Substitutions in a nanobody against a Maribacter HMA domain-containing protein

The target is an HMA domain-containing protein from an unclassified Maribacter.

Target sequence: MSNSILRQDVVEKNTSIEHNQRTSTAIVGIDGMACQEGCADKIGLNLQNTPGVIAAEVSYEKKEALVKFNPEVVSIAELESVITSTKVKTYVYSINSITIKE

Starting nanobody, numbered sequentially like the target: QVQLVESGGGLVQAGDSLRVSCAGSGFFGSLLLLGWFRQAPGKEREFVASIIYSGSTLYADSVRGRFTISRDNAESMMYLQMNSLKPEDTAVYYCAASLTVTREPYKEERYSYWGQGTQVTVSS

Modelled complex:
């Protein structure tokens, strides 16, 4: 609660700025997806709905997610959890690699 | 840029404990993979232990049960607690790190950043 109020105060005082929060980009290798429409798109939707995620693109063809996020709001471990806990039928998703882009 | 500096090495007796530390700078929290390697005189550098962003660890068989790796992102530190030291543990200990975590964290080529090393000597 109090952190949210402080952040809103900062935003209200800086009406002319783009969002000045830090952003980070991760490339996450994902095993277990069976198609774009069922698996990859669902994982993408769940990532996009995660607080702190600015953008997420999940590709079945590349077997990876490209995630832009605010590391002060969401962690790599939380992003991993969103991917691995996504429910589509009986599919099991796991992560084989993560790379942080500077 | 990331810079890594080891400290805490020294001369100890067999059976003693020693903690070596690795201080990081720059974007330490983005270092998804951290590890310790060691090189004894006349030998190739070998894997000791690794820890990833989730806290999951891996140890070389020769040190499992005696050594504990840990990380403290708030302080930009990684540690290696070495208990029950043996003369065979004598080596220069290197901390290493990567922005990438993938399979086989025991391989040197996974690591992009390296410290200069700290000497640990265990006498009989």
């Amino acid at each position: 609660m109090s952190n949210s109020i402080l952040r809103q105060d900062v935003v209200e005082k800086n009406t002319s700025i783009e969002h000045n929060q830090r952003t980070s980009t991760a490339i996450v290798g994902i095993d277990g997806m069976a198609c774009q429409e069922g698996c990859a798109d669902k994982i993408g939707l769940n990532l996009q709905n995660t607080p702190g995620v600015i953008a997420a693109e999940v590709s079945y063809e590349k077997k990876e997610a490209l995630v832009k996020f605010n590391p002060e709001v969401v962690s790599i471990a939380e992003l991993e959890s969103v991917i691995t806990s996504t429910k589509v039928k009986t599919y099991v998703y796991s992560i084989n690699s993560i790379t942080i882009k500077e | 840029q990331v810079q890594l500096v080891e400290s805490g090495g020294g001369l100890v007796q067999a059976g003693d404990s020693l903690r070596v530390s690795c201080a990081g700078s720059g974007f330490f929290g983005s270092l998804l993979l951290l590890g310790w390697f060691r090189q004894a005189p006349g030998k190739e550098r070998e894997f000791v232990a690794s820890i990833i962003y989730s806290g999951s660890t891996l140890y070389a068989d020769s040190v499992r049960g005696r050594f504990t790796i840990s990380r403290d992102n708030a302080e930009s530190m990684m540690y290696l607690q070495m208990n029950s030291l043996k003369p065979e543990d004598t080596a220069v200990y290197y901390c290493a790190a990567s922005l990438t975590v993938t399979r086989e964290p025991y391989k040197e080529e996974r690591y992009s950043y390296w410290g200069q090393g700290t000497q640990v000597t265990v006498s009989s």

All structures and effects described here are computed, and none has been measured in an experiment.

What do L32D and Y113F do to the starting nanobody? This variant is far less likely to bind, by the model, and is dropped. In CDR1, L32 packs against the target's I98 and I100, while Y113 in CDR3 only grazes its E102. The variant cannot be placed reliably, so its contacts are unknown, but a charged aspartate plausibly suits those isoleucines poorly.

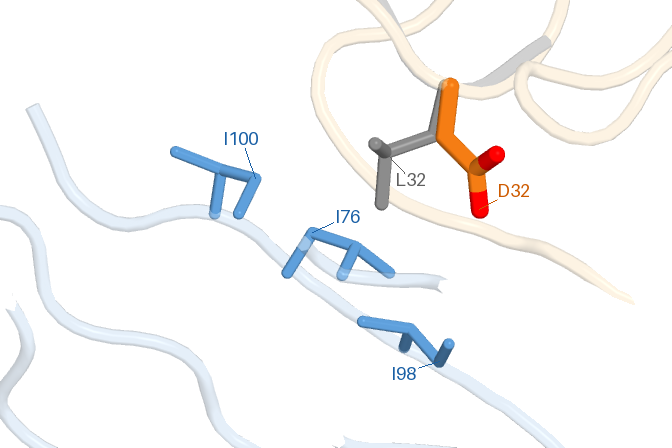
L32D laid onto the earlier pose near target I76, I98 and I100, with the old side chain gray, the new one orange and target residues blue. Only one of the repeated predictions is pictured each time, with dashes for its possible hydrogen bonds; some don't hold up in repeat predictions, and the text doesn't count them.

How does the starting nanobody respond to S54N and L99R? The pair is predicted to stabilize the complex, making this the best design so far. In CDR3, R99 keeps leucine's backbone hydrogen bond to target I100 and adds packing and a salt bridge with target E102, which the binder's F27 stops touching. N54 in CDR2 brushes target E80, where serine had no steady contact. The charge pairing is a plausible contributor, though neither substitution is tested alone.

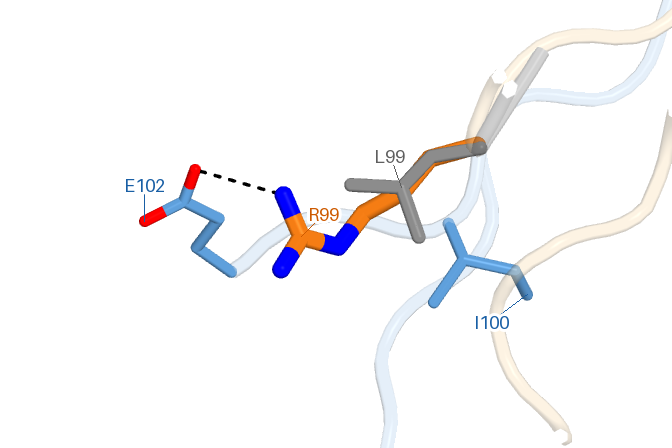
L99R beside target I100 and E102.

What happens with T100I and V101F in CDR3? They are predicted to destabilize the complex greatly and are not kept. Isoleucine lacks threonine's hydroxyl, so a hydrogen bond to target T99 gives way to packing alone. F101 retains valine's backbone bond and packing with target I98. The binder's N54 gains a hydrogen bond to target E80, but its S30 loses target I100 and its T102 loses a bond to the backbone of target N96. The bulky ring may unsettle the loop.

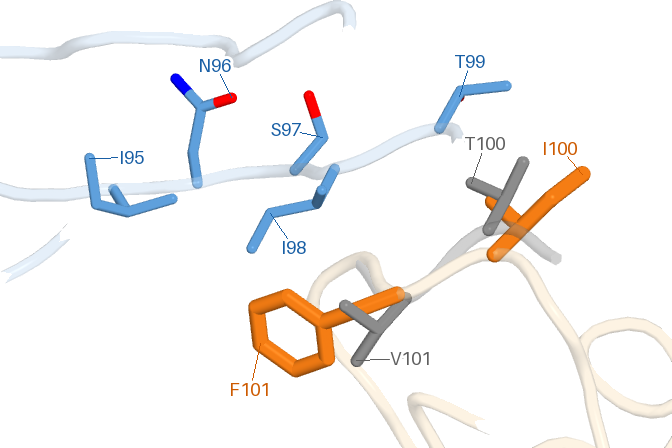
V101F and T100I along target I95 to T99.

How does V101F fare alongside T102H and R103N? Binding is much less likely, by the model, and the variant is set aside. F101 keeps the backbone bond to target I98 but loses the packing. H102 still rests on target S97, without threonine's bond to the N96 backbone. Position 103 grazes target N96 either way, and the binder's N54 again bonds to target E80. Larger side chains may fit poorly along this target strand.

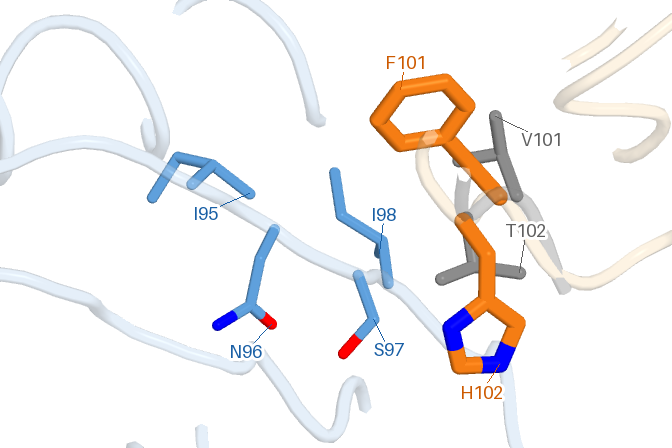
V101F and T102H along target I95 to I98.

What follows from F27R, T102S and P105T? Together they are predicted to stabilize the complex, and all are carried forward. In CDR1, R27 forms a hydrogen bond to target S24, where phenylalanine had no steady contact. S102 stays against target S97 but gives up the bond to N96, and position 105 makes no lasting contact before or after. The binder's R99 gains a hydrogen bond to the backbone of target I100. The new polar contacts may outweigh the lost one.

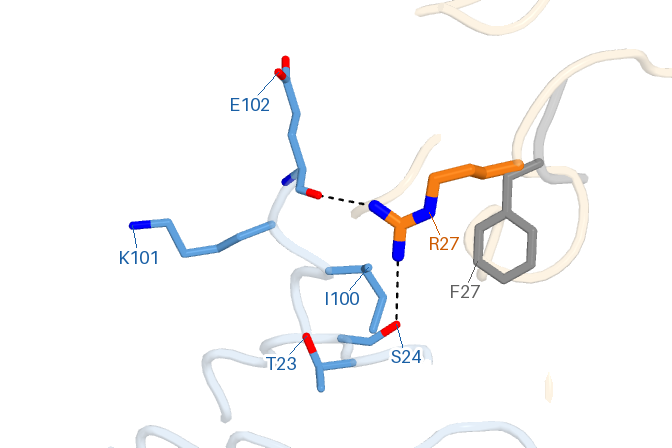
F27R near target T23, S24 and I100 to E102.

What is the effect of L32I, N54D and T100N? The variant is less likely to bind, by the model, and is discarded. I32 still packs on target I98 and I100, and N100 keeps the bond to target T99 while adding one to the I98 backbone. However, D54 puts a negative charge near target E80, the pose shifts, and the binder's R99 loses its newly gained bond. Repulsion is a reasonable suspect.

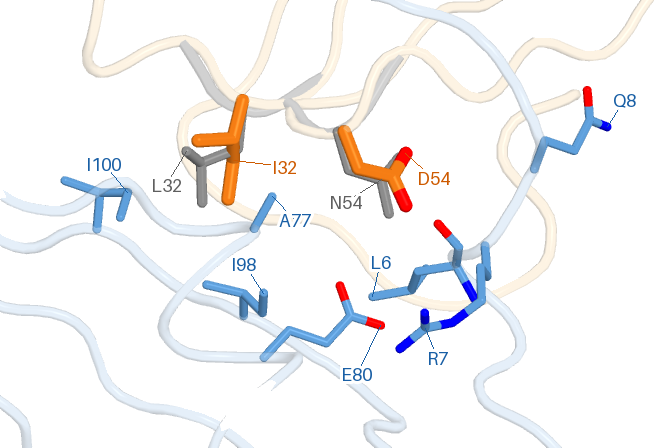
L32I and N54D near target A77, E80, I98 and I100, with the old binder laid onto the new pose.

What do R27F and G29D in CDR1 do? A more stable complex is predicted, so this becomes the best design so far. The restored F27 trades arginine's bond with target S24 for packing on target R22. D29 forms a salt bridge with the same R22, where glycine had no steady contact. Although the binder's R99 loses its extra bond to target I100, the ring and carboxylate appear to complement R22 well.

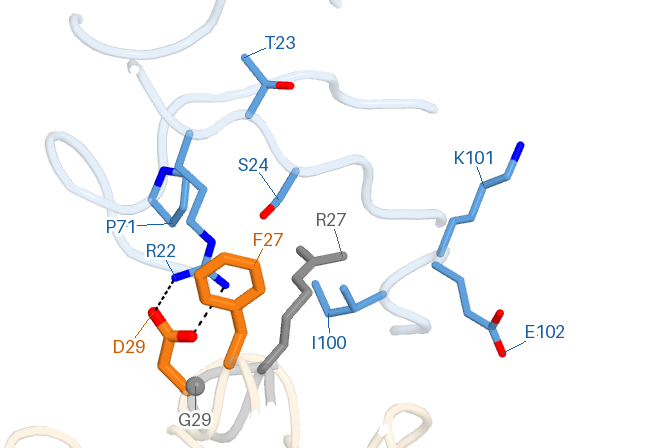
R27F and G29D near target R22, S24 and P71.

How do Y53Q and V101P turn out? They make binding far less likely, by the model, and are rejected. The variant has no dependable pose. In CDR2, Y53 normally packs against target I76, A77, E80 and I98 and hydrogen bonds to E80, a broad contact that glutamine probably cannot match. Proline also lacks the backbone NH with which V101 could pair with target I98.

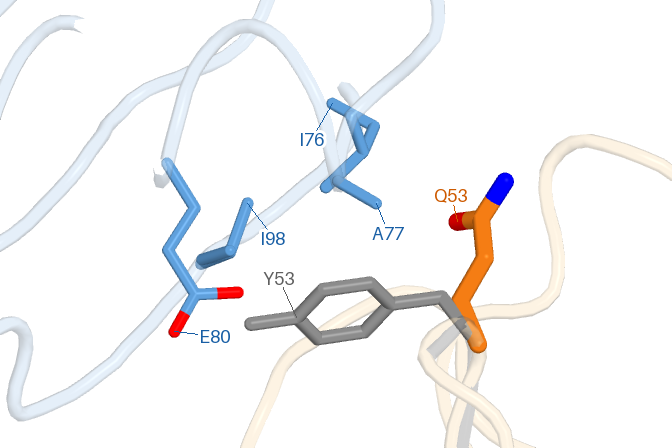
Y53Q laid onto the earlier pose near target I76, A77, E80 and I98.

What comes of D29F, L32R and V101F? Strong destabilization is predicted, with no trustworthy pose, and the best design so far stands. Phenylalanine cannot keep D29's salt bridge to target R22, R32 brings charge to target I98 and I100, and F101 adds bulk beside I98. Any of these could contribute.

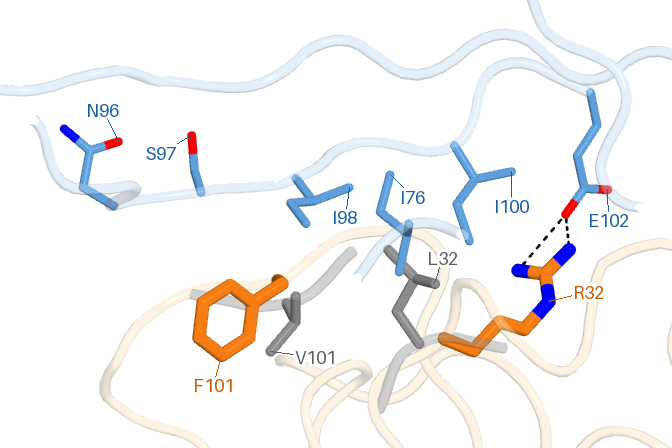
V101F and L32R near target S97, I98 and I100.

What about L32N, R99F and S102T? By the model, this variant is much less likely to bind, and it is dropped. Its placement is uncertain. Asparagine is a polar replacement for the leucine against target I98 and I100, and F99 cannot form arginine's salt bridge to target E102. Threonine at 102, beside target S97, is present in earlier well-placed designs and seems the least likely cause.

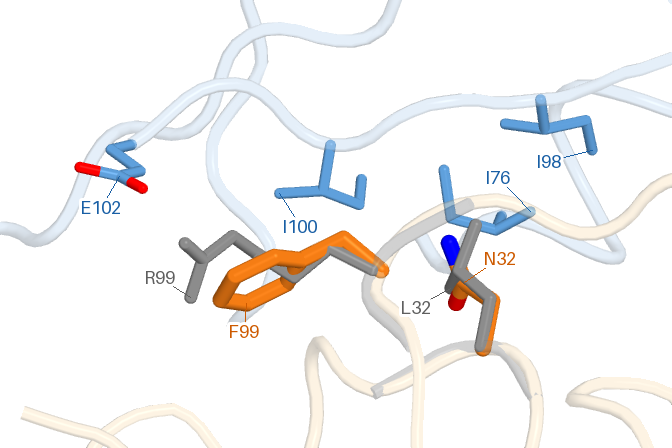
R99F and L32N laid onto the earlier pose near target I98, I100 and E102.

How does the design respond to Y53I and R99I? The pair is predicted to destabilize the complex severely and is not adopted. No reliable pose emerges. Isoleucine lacks both the tyrosine hydroxyl that bonds to target E80 and the arginine charge that pairs with target E102, so hydrophobicity alone seems insufficient for at least one of these positions.

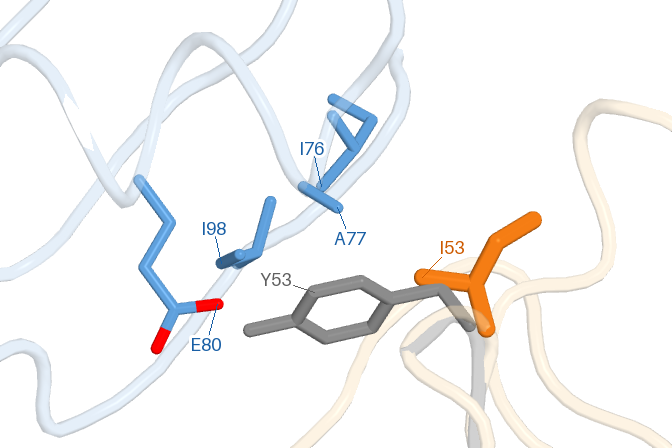
Y53I laid onto the earlier pose near target I76, A77, E80 and I98.

What do S102T and R110K in CDR3 do? Predicted stability is about the same, and the best design so far is retained. Threonine packs on target S97 as serine does, and neither residue at 110 steadily touches the target, which fits such conservative changes.

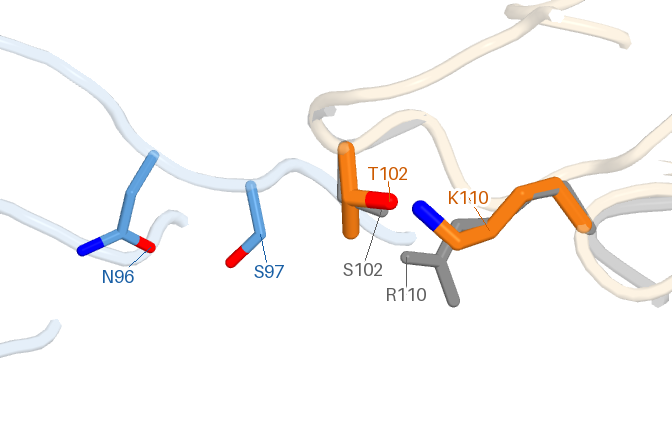
S102T and R110K, with target N96 and S97.

What is the result of S30K and R99L? Binding becomes far less likely, by the model, so neither is kept. K30 still packs on target I100 but brings positive charge close to target R22, and the binder's F27 loses its packing there. L99 keeps the backbone bond to target I100 and the packing on I100 and E102, without the salt bridge. Repulsion and lost attraction may both matter.

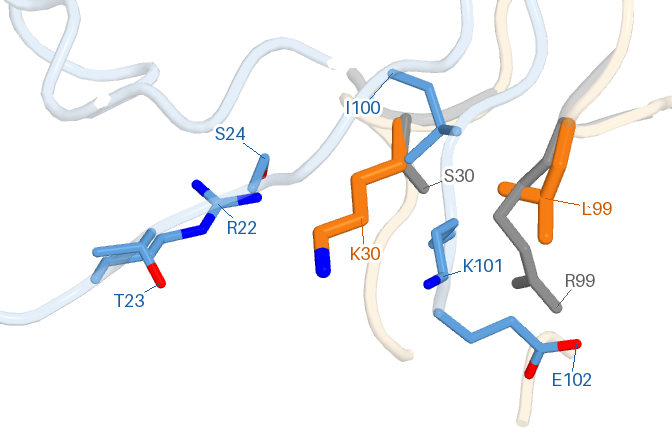
R99L and S30K near target R22, I100 and E102.

How do Y53R, T100Y and S102K fare? They are predicted to destabilize the complex sharply and are discarded. The variant has no credible pose. Arginine might pair with target E80 but brings charge to the nonpolar I76, A77 and I98 that tyrosine covers. Y100 and K102 may also be too large for the places against target T99 and S97.

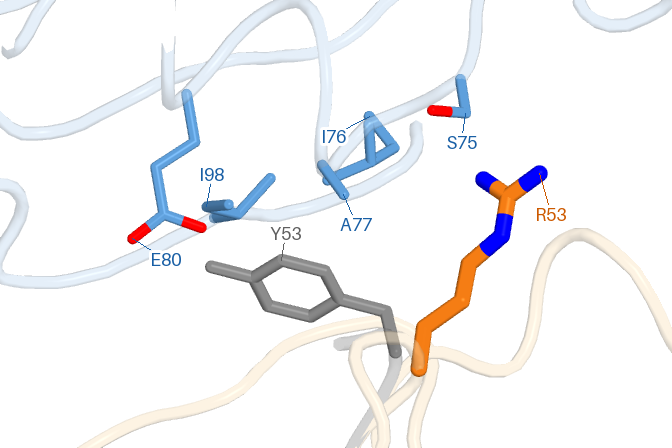
Y53R laid onto the earlier pose near target I76, A77, E80 and I98.

What happens with D29V and N54S? The variant is less likely to bind, by the model, and is set aside. Valine loses the salt bridge to target R22, and serine loses the light touch on target E80. Neither makes a steady replacement contact, and the salt bridge is probably the greater loss.

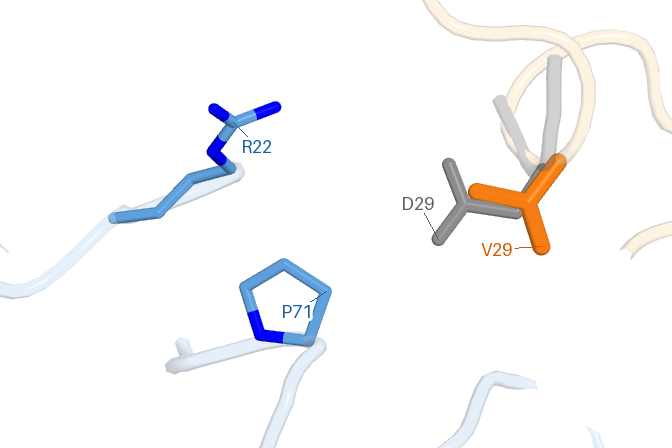
D29V near target R22 and P71.

What do S102T, Y106V and R110K do together? They are predicted to stabilize the complex, giving a new best design so far. T102 only skims target N96 and S97, where serine packed on S97, and positions 106 and 110 have no steady target contact before or after. Since S102T and R110K together made little difference, the comparison points to Y106V in this background. The contacts do not explain why.

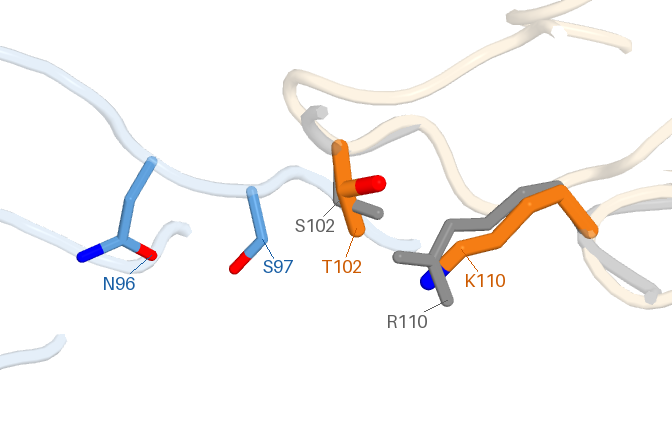
S102T and R110K beside target N96 and S97.

What follows from R99I and T100L? Binding is far less likely, by the model, and both are rejected. The variant cannot be positioned with confidence. At this stage R99 packs on target I100 and E102 without a salt bridge, so its long reach may matter as well as its charge. Leucine also lacks the hydroxyl with which T100 bonds to target T99.

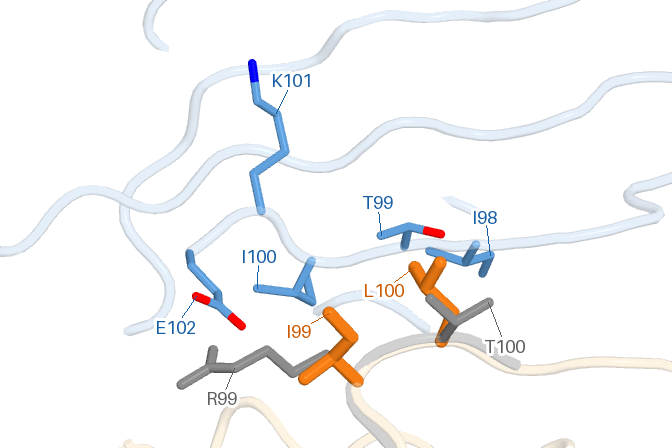
R99I and T100L laid onto the earlier pose along target I98 to E102.

The best design overall is the variant made with S102T, Y106V and R110K, which is far more likely to bind than the starting nanobody, by the model. Its net substitutions are G29D, S54N, L99R, P105T, Y106V and R110K.

Final sequence: QVQLVESGGGLVQAGDSLRVSCAGSGFFDSLLLLGWFRQAPGKEREFVASIIYNGSTLYADSVRGRFTISRDNAESMMYLQMNSLKPEDTAVYYCAASRTVTRETVKEEKYSYWGQGTQVTVSS

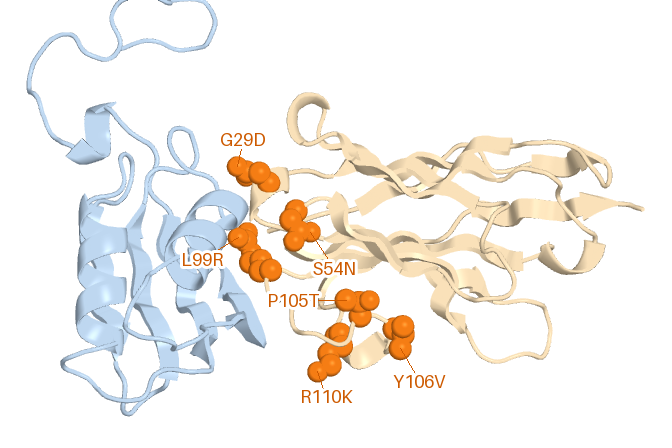
The whole final complex, with the target pale blue, the binder pale orange and side chains that differ from the start as orange spheres.

The predictions favor a binder whose CDR3 runs along the target's strand, with backbone bonds from R99 to target I100 and from V101 to target I98. They favor arginine at binder position 99 near target E102, threonine at 100 to bond with target T99, compact valine at 101, and serine or threonine at 102. Binder L32 and Y53 cover the hydrophobic patch around target I98, with Y53 also bonding to target E80. In CDR1, F27 and an acidic residue at 29 suit target R22, while small S30 rests on target I100. In the final model, the binder's Y113 also bonds to target E102, and V106 is favored without steadily touching the target.

The predictions disfavor polar or charged residues at binder position 32, replacing Y53, bulk or proline at 101, and like charges near target R22 or E80. These warnings are inferences, since each comes from variants carrying several substitutions.